# Fitting a minibinder to a Corynebacterium Lsr2 protein

A tyrosine sits on a helix of this Lsr2 family protein from Corynebacterium, offering a binder both a broad aromatic ring and a hydroxyl group. Beside it lies a hydrophobic patch rich in phenylalanine and isoleucine.

The target sequence: MARKEITQYFDDIDSTPLEEDQVRVVHFSYGKNDYTIDLSEENARRFDEVIRPYIENARKRVTPTQGTRRSTGQTRNSRAREIRQWALDQGKNVSTRGKIPADIIEAYNLAHS

The starting design, an 88-residue minibinder: SFLNFDPDDEDLEYWDDEDLEDMEQELERQLQNFQQAIQQLEQEMDRDDPFYFIIYIILESNIEQIRYQLRRYRRVRRRRRRRRRRHH

Computed backbone of the complex, before any changes:
């Protein structure tokens, strides 16, 4: 038996049928589940306008933390900074921030145990 | 709706105390801001608006993620506080 599947998109608020290129998708998670909402461009624009002030105010950065990090953070040593500096001294390729590759961490620990 | 800092648990053990404290403080500020955003939503937006529930859930999801991250950072800092007497 042959079966043909046709995907039809709808606006989740007003059930307006949508073409695939007219769908704006909002993704979010709650609890252990992931959710999506399909919106028309008009409803997505309205959604964006209504939610924007709540999100922007919530994510606004507090001024006291601006620039407290010196160029290198010299006021207190960190294990990450120590490992990166050691790796650079060994000629290894390592980033200045973020995740340190596990092989570099292992090599550092072996050299300093 | 998501944070810019999503390190693995292993990597947090190699962050310095200053970076952990700065991140915890930033997460606490964001938590307070999202809690205030929910209060503002409850006061300003019509409960009959079709977007009310969706926006509420999105704000709560951000709070849930922030609380999860705060627990991770606080756990690492608590463990380091027990080891602060190391000799360096």
């Amino acid at each position: 038996m042959a079966r043909k599947e046709i995907t039809q998109y709808f606006d989740d608020i007003d059930s307006t049928p949508l073409e695939e290129d007219q769908v704006r998708v909002v993704h979010f998670s709650y609890g252990k589940n992931d959710y999506t909402i399909d919106l028309s461009e008009e409803n997505a624009r309205r959604f964006d306008e209504v939610i924007r002030p709540y999100i922007e105010n919530a994510r606004k950065r507090v001024t006291p933390t601006q620039g407290t990090r010196r160029s290198t953070g010299q006021t207190r040593n960190s294990r990450a900074r120590e490992i990166r500096q050691w790796a650079l001294d060994q000629g290894k390729n390592v980033s200045t921030r973020g995740k340190i590759p596990a092989d570099i961490i292992e090599a550092y620990n072996l050299a300093h145990s | 709706s998501f944070l810019n800092f999503d390190p693995d648990d292993e990597d947090l053990e190699y962050w310095d105390d200053e970076d952990l404290e700065d991140m915890e403080q930033e997460l606490e500020r964001q938590l307070q801001n999202f809690q205030q955003a929910i209060q503002q939503l409850e006061q300003e937006m019509d409960r009959d608006d079709p977007f009310y529930f969706i926006i509420y859930i999105i704000l709560e999801s951000n709070i849930e993620q922030i609380r999860y991250q705060l627990r991770r950072y606080r756990r690492v800092r608590r463990r380091r506080r027990r080891r602060r007497r190391r000799h360096h």

At the start, the binder's second helix lay against that tyrosine, target Y54, while its third helix covered target F28, F47 and I51. All structures and outcomes here are predictions, untested by experiment. At each step, a script mutated the best design so far, called the parent. Mutations always refer to the binder.

## Step 1: F34W

Binder F34, on helix 2, rested against target A58 and R59. My guess, from the prediction, is that F34W strengthened binding, and this design became the parent.

The tryptophan lay against target I55 and A58. As the pose shifted, binder F2 reached target I55 and R59, and binder N33 hydrogen-bonded to the backbone of target K60. The larger ring probably covered this nonpolar surface better.

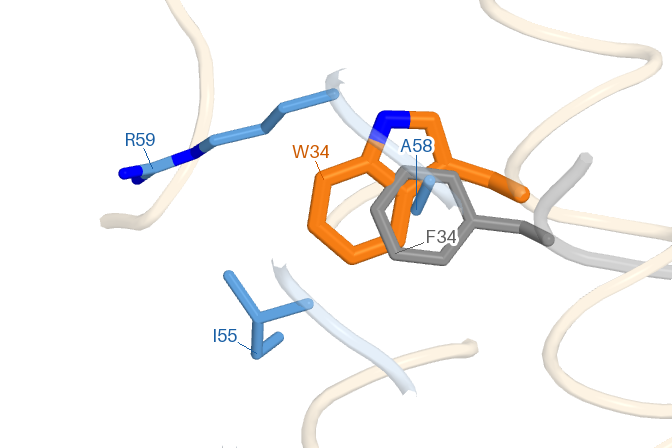
F34W, with the old side chain in gray, the new one in orange, and target I55, A58 and R59 in blue. In every panel, a dashed line is a polar contact in that particular model; the text goes by what most predictions agree on, which may be fewer bonds.

## Step 2: I55W

Binder I55, on helix 3, nestled among target F47, V50 and I51. Computed against the parent, I55W was strongly negative for binding and was dropped.

The binder could no longer be placed reliably on the target. Tryptophan was probably too bulky for a space that isoleucine already filled.

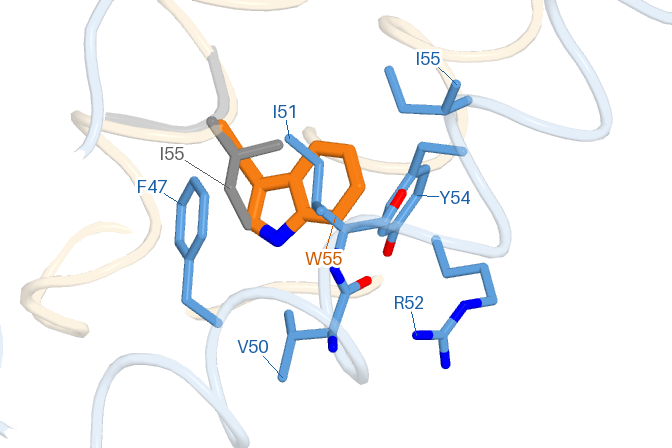
I55W laid onto the parent's pose, with target F47, V50, I51 and Y54.

## Step 3: D19E and W34F

On helix 2, binder D19 hydrogen-bonded to the backbone of target R76, while binder W34 touched target I55 and A58. Upon these mutations, the complex was predicted to form less readily, so the parent stayed.

The glutamate only grazed target N77. The phenylalanine returned to target A58 and R59, and binder N33 lost its bond to target K60. Undoing step 1 could explain the decline, leaving the effect of D19E unknown.

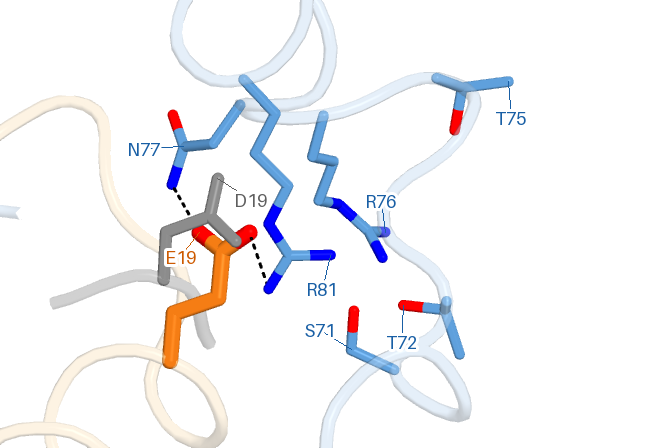
D19E beside target T75, R76 and N77.

## Step 4: W34I, A37L and M45L

Binder W34 covered target I55 and A58, binder A37 faced target Y54 one helical turn later, and binder M45 reached target V50 from the following loop. In the model, these changes seemed to hurt badly and were discarded.

No trustworthy complex emerged. Losing the large ring or crowding the target's tyrosine with leucine are plausible causes, but the mutations cannot be separated.

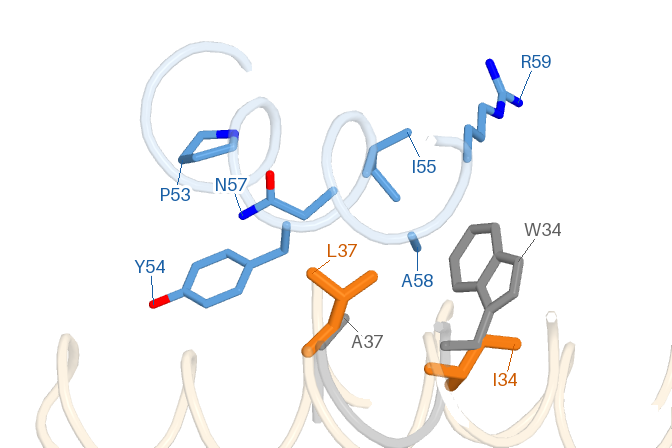
W34I and A37L laid onto the parent's pose, with target Y54, I55 and A58.

## Step 5: D19Q and S61M

Both old residues hydrogen-bonded to the target's backbone, binder D19 at target R76 and binder S61, on helix 3, at target S29. Predicted affinity decreased relative to the parent, and neither mutation was kept.

The glutamine bonded to the backbone of target T72 instead, and the methionine leaned on target F28 and S29. A long side chain may fit poorly so close to that strand, though either mutation could be responsible.

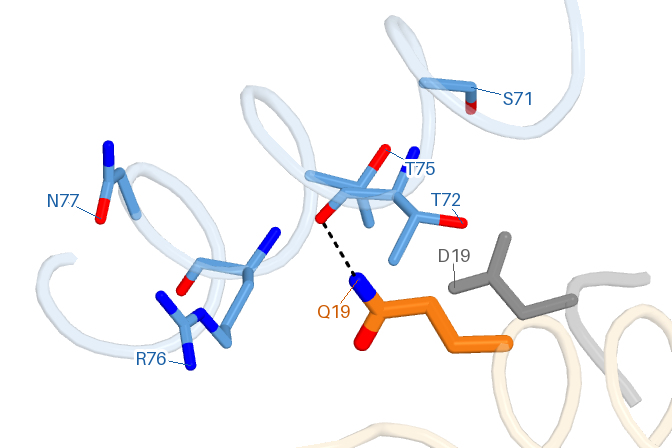
D19Q near target T72, T75 and R76.

## Step 6: R29Q, I55V and E60M

Binder R29, on helix 2, had no consistent partner. On helix 3, binder I55 met target F47, V50 and I51, and binder E60 lay against target Y30. My reading of the prediction is that binding was about unchanged, so the parent stood.

The glutamine and methionine merely brushed target R61 and Y30, respectively, and the valine retained only target I51. Shrinking binder position 55 appeared easier to accommodate than enlarging it, perhaps because a small gap costs less than a clash.

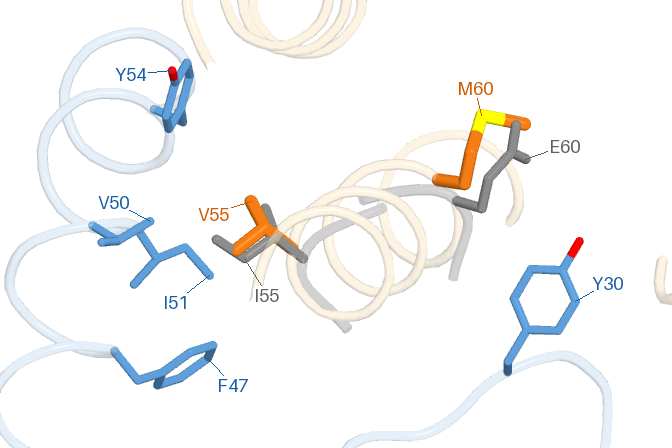
I55V and E60M with target Y30, F47, V50 and I51.

## Step 7: N4L, E18H and N33R

Binder N4, in the opening loop, skimmed target R59. On helix 2, binder E18 had no lasting contact, while binder N33 touched target A58 and bonded to the backbone of target K60. The computed outcome was flat for binding, and the mutations were left behind.

The leucine settled against target R59, the histidine stayed free, and the arginine bonded to the backbones of target A58 and K60. The added contacts brought no evident benefit.

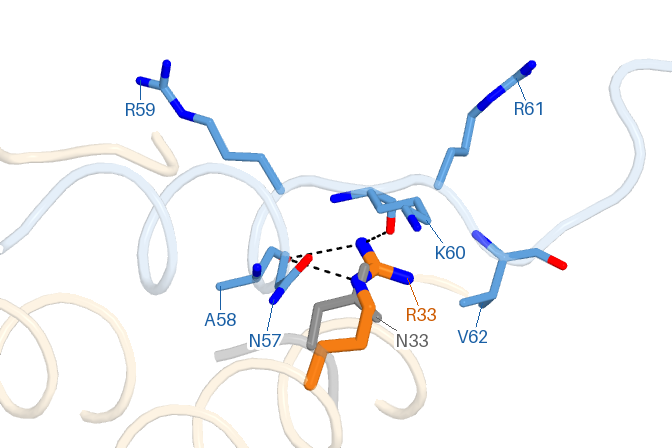
N33R alongside target A58, R59 and K60.

## Step 8: D22A

Binder D22, on helix 2, lay against target R76. With alanine there, the modelled complex formed about as readily, and the parent was retained.

The alanine found no regular partner, suggesting that the old contact contributed little despite pairing opposite charges.

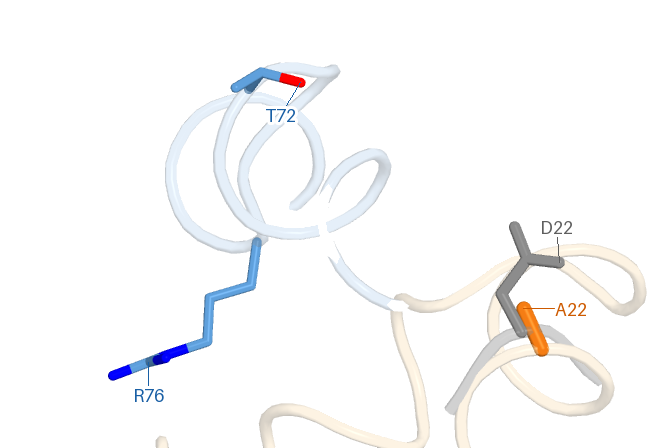
D22A with target T72 and R76.

## Step 9: F2E, W34I and Q40W

Binder F2 touched target I55 and R59, and binder W34 touched target I55 and A58. Farther along helix 2, binder Q40 rested on target Y54 and hydrogen-bonded to target N57. The changes seemed to hurt predicted binding severely and were rejected.

The model gave no dependable arrangement. Stripping both aromatic rings from target I55 may have been costly, as may the bulky new tryptophan. W34I also featured in step 4, which made it a suspect without isolating it.

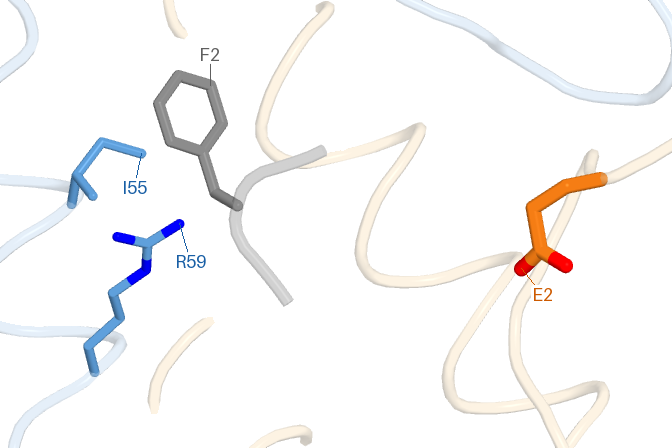
F2E laid onto the parent's pose, with target I55 and R59.

## Step 10: Q40M and I57M

Binder Q40 contacted target Y54 and N57, while binder I57, on helix 3, sat against target F28 and Y30. Predicted affinity increased, and the double mutant became the parent.

Each methionine kept its predecessor's neighbors, although packing replaced the hydrogen bond to target N57. In the adjusted pose, binder Q36 hydrogen-bonded to target K60. Flexible, nonpolar methionine may mold well to aromatic rings, but neither mutation can take the credit alone.

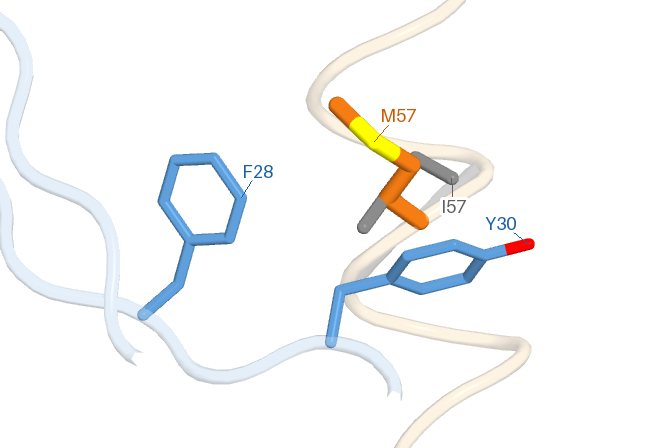
I57M against target F28 and Y30.

## Step 11: M40Y

Binder M40 spanned target Y54 and N57. Going by the model, my guess is that M40Y greatly weakened binding, so methionine stayed.

The tyrosine touched only target Y54, and the shifted binder lost contacts with target K60 and L39. This position probably suits a slender, flexible chain such as methionine or glutamine better than a rigid ring, which would also fit Q40W in step 9.

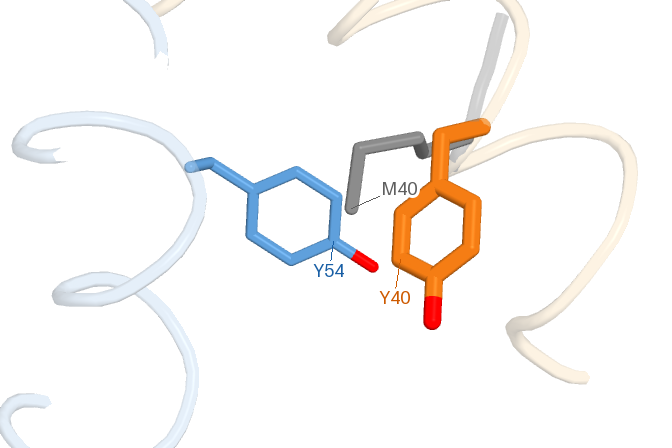
M40Y beside target Y54, with the parent laid onto the new pose.

## Step 12: E10N, D19G and E60A

Binder E10, on helix 1, formed a salt bridge with target K99. Binder D19 now touched target T75, and binder E60 lay on target Y30. Computed against the parent, the trio was neutral for binding and was not adopted.

The asparagine and glycine lost their partners, and the alanine scarcely reached target Y30. Binder D9 took over the salt bridge, possibly cushioning the loss.

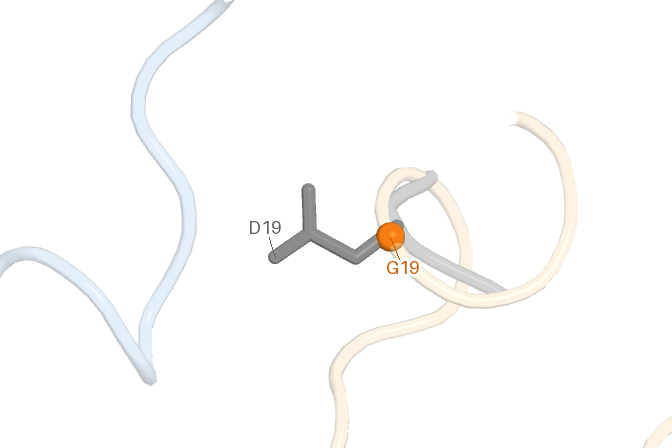
D19G with the parent laid onto the new pose and no target residue close enough to draw.

## Step 13: Q30M, P50L and I58Q

Binder Q30, on helix 2, had no stable contact. Binder P50, in the loop before helix 3, touched target I13, and binder I58 sat among target F28, F47 and I51. Upon these mutations, the complex was predicted to form far less readily, and the parent remained.

No reliable binding mode was found. Putting a polar amide into the hydrophobic patch is a likely cause, though losing proline could also have loosened the loop.

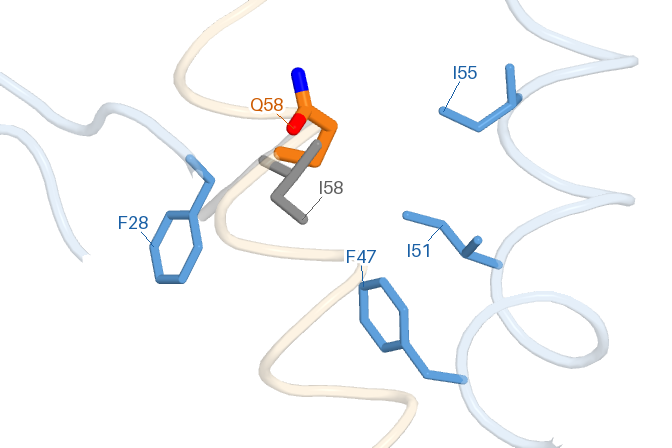
I58Q laid onto the parent's pose, with target F28, F47 and I51.

## Step 14: Q25R

Binder Q25, on helix 2, made no persistent contact with the target. The change seemed to do nothing for predicted binding and was not kept.

Arginine found no partner either, so its charge presumably had little to act on.

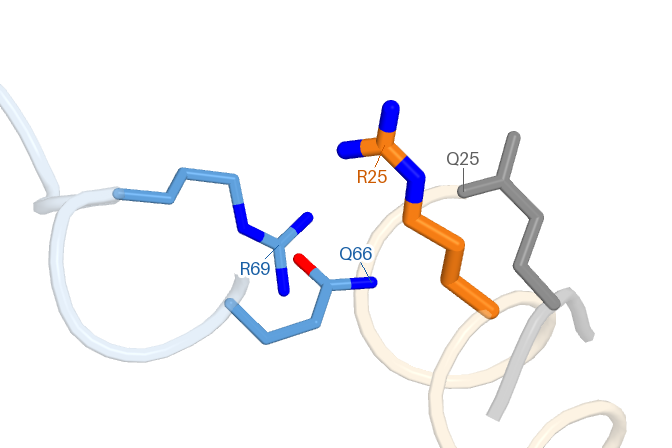
Q25R with target Q66 and R69.

## Step 15: F5Y, D49H and S61G

In the binder's loops, F5 touched target R76 and D49 formed a salt bridge with target R46. Binder S61 bonded to the backbone of target S29. Predicted affinity increased, and all three mutations passed into the new parent.

The tyrosine and histidine held no regular contacts, and the glycine lightly brushed target S29 and Y30. Elsewhere, binder F51 replaced binder M45 against target V50, and binder E64 bonded to the backbone of target G31. Glycine may have let helix 3 settle against the strand, consistent with S61M in step 5, but the contacts do not clearly explain the gain.

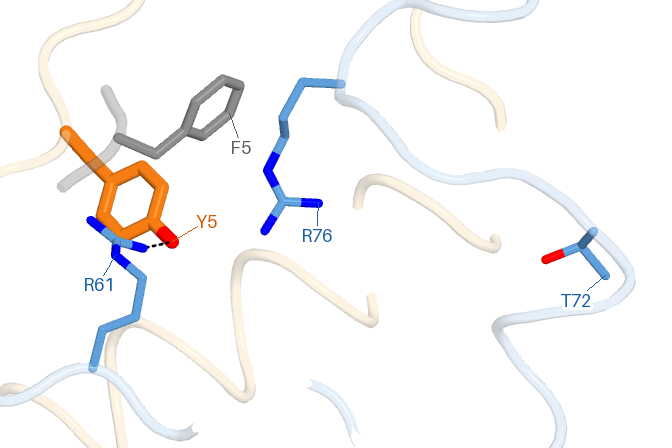
F5Y with target R61, T72 and R76.

## Step 16: E60M

Binder E60 still rested on target Y30. My guess from the computed result is that E60M left binding essentially unchanged, and glutamate stayed.

Methionine touched the same ring. Together with steps 6 and 12, this suggested that the charge here mattered little.

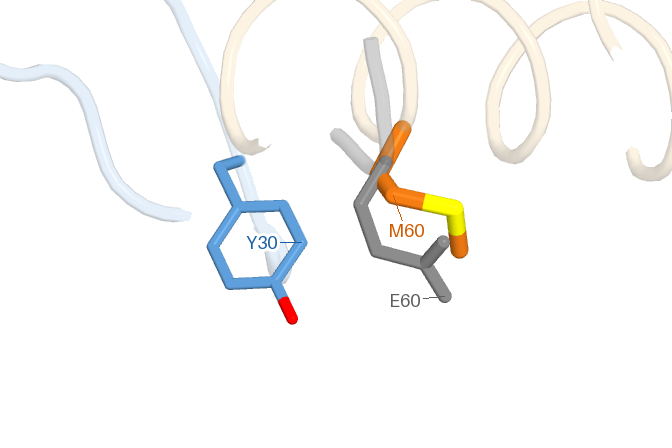
E60M next to target Y30.

## Step 17: P7V

Binder P7, in the opening loop, had no consistent partner on the target. Computed against the parent, P7V was flat for binding and was set aside.

Valine also stayed unengaged, probably because this position lies outside the interface.

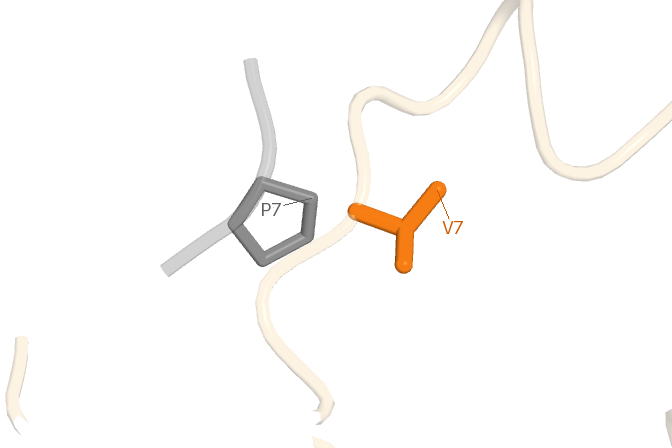
P7V, with no target residue near enough to show.

## What this target wants from a binder

The best design came from step 15 and carried F5Y, F34W, Q40M, D49H, I57M and S61G. Its interface was confidently modelled and predicted to be far better than the starting one.

The final sequence: SFLNYDPDDEDLEYWDDEDLEDMEQELERQLQNWQQAIQMLEQEMDRDHPFYFIIYMILEGNIEQIRYQLRRYRRVRRRRRRRRRRHH

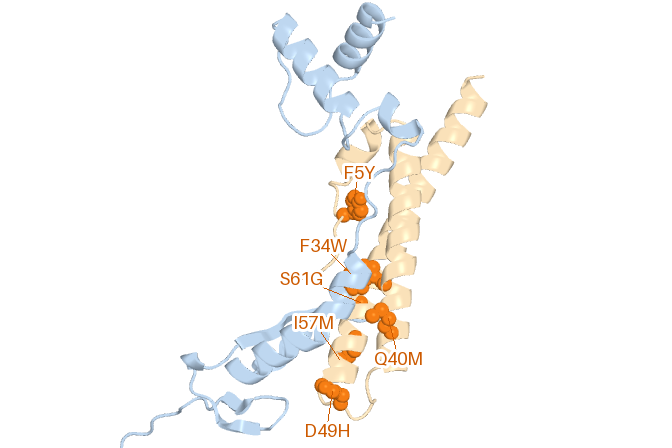
The final complex, with the target in pale blue, the binder in pale orange and side chains that differ from the start as orange spheres.

The predictions favor a hydrophobic face built from two helices. On helix 3, binder F51, I54, I55 and I58 covered the patch around target F47, while binder M57 lay on target F28 and Y30. Medium-sized nonpolar side chains appear to suit binder positions 55, 57 and 58, and a small residue may suit position 61.

On helix 2, the clearest preference is for tryptophan at binder position 34, against target I55 and A58, with binder F2 joining it from the opening loop. Binder A37, M40 and L41 surrounded target Y54, and the predictions favor a flexible chain at position 40.

They argue against large rings at binder positions 40 and 55 and, less directly, against isoleucine at 34 or a polar residue at 58. Changes at binder positions 7, 22, 25 and 60 made little predicted difference, so the models favor attending to the fit of the hydrophobic face before the charges around its edge.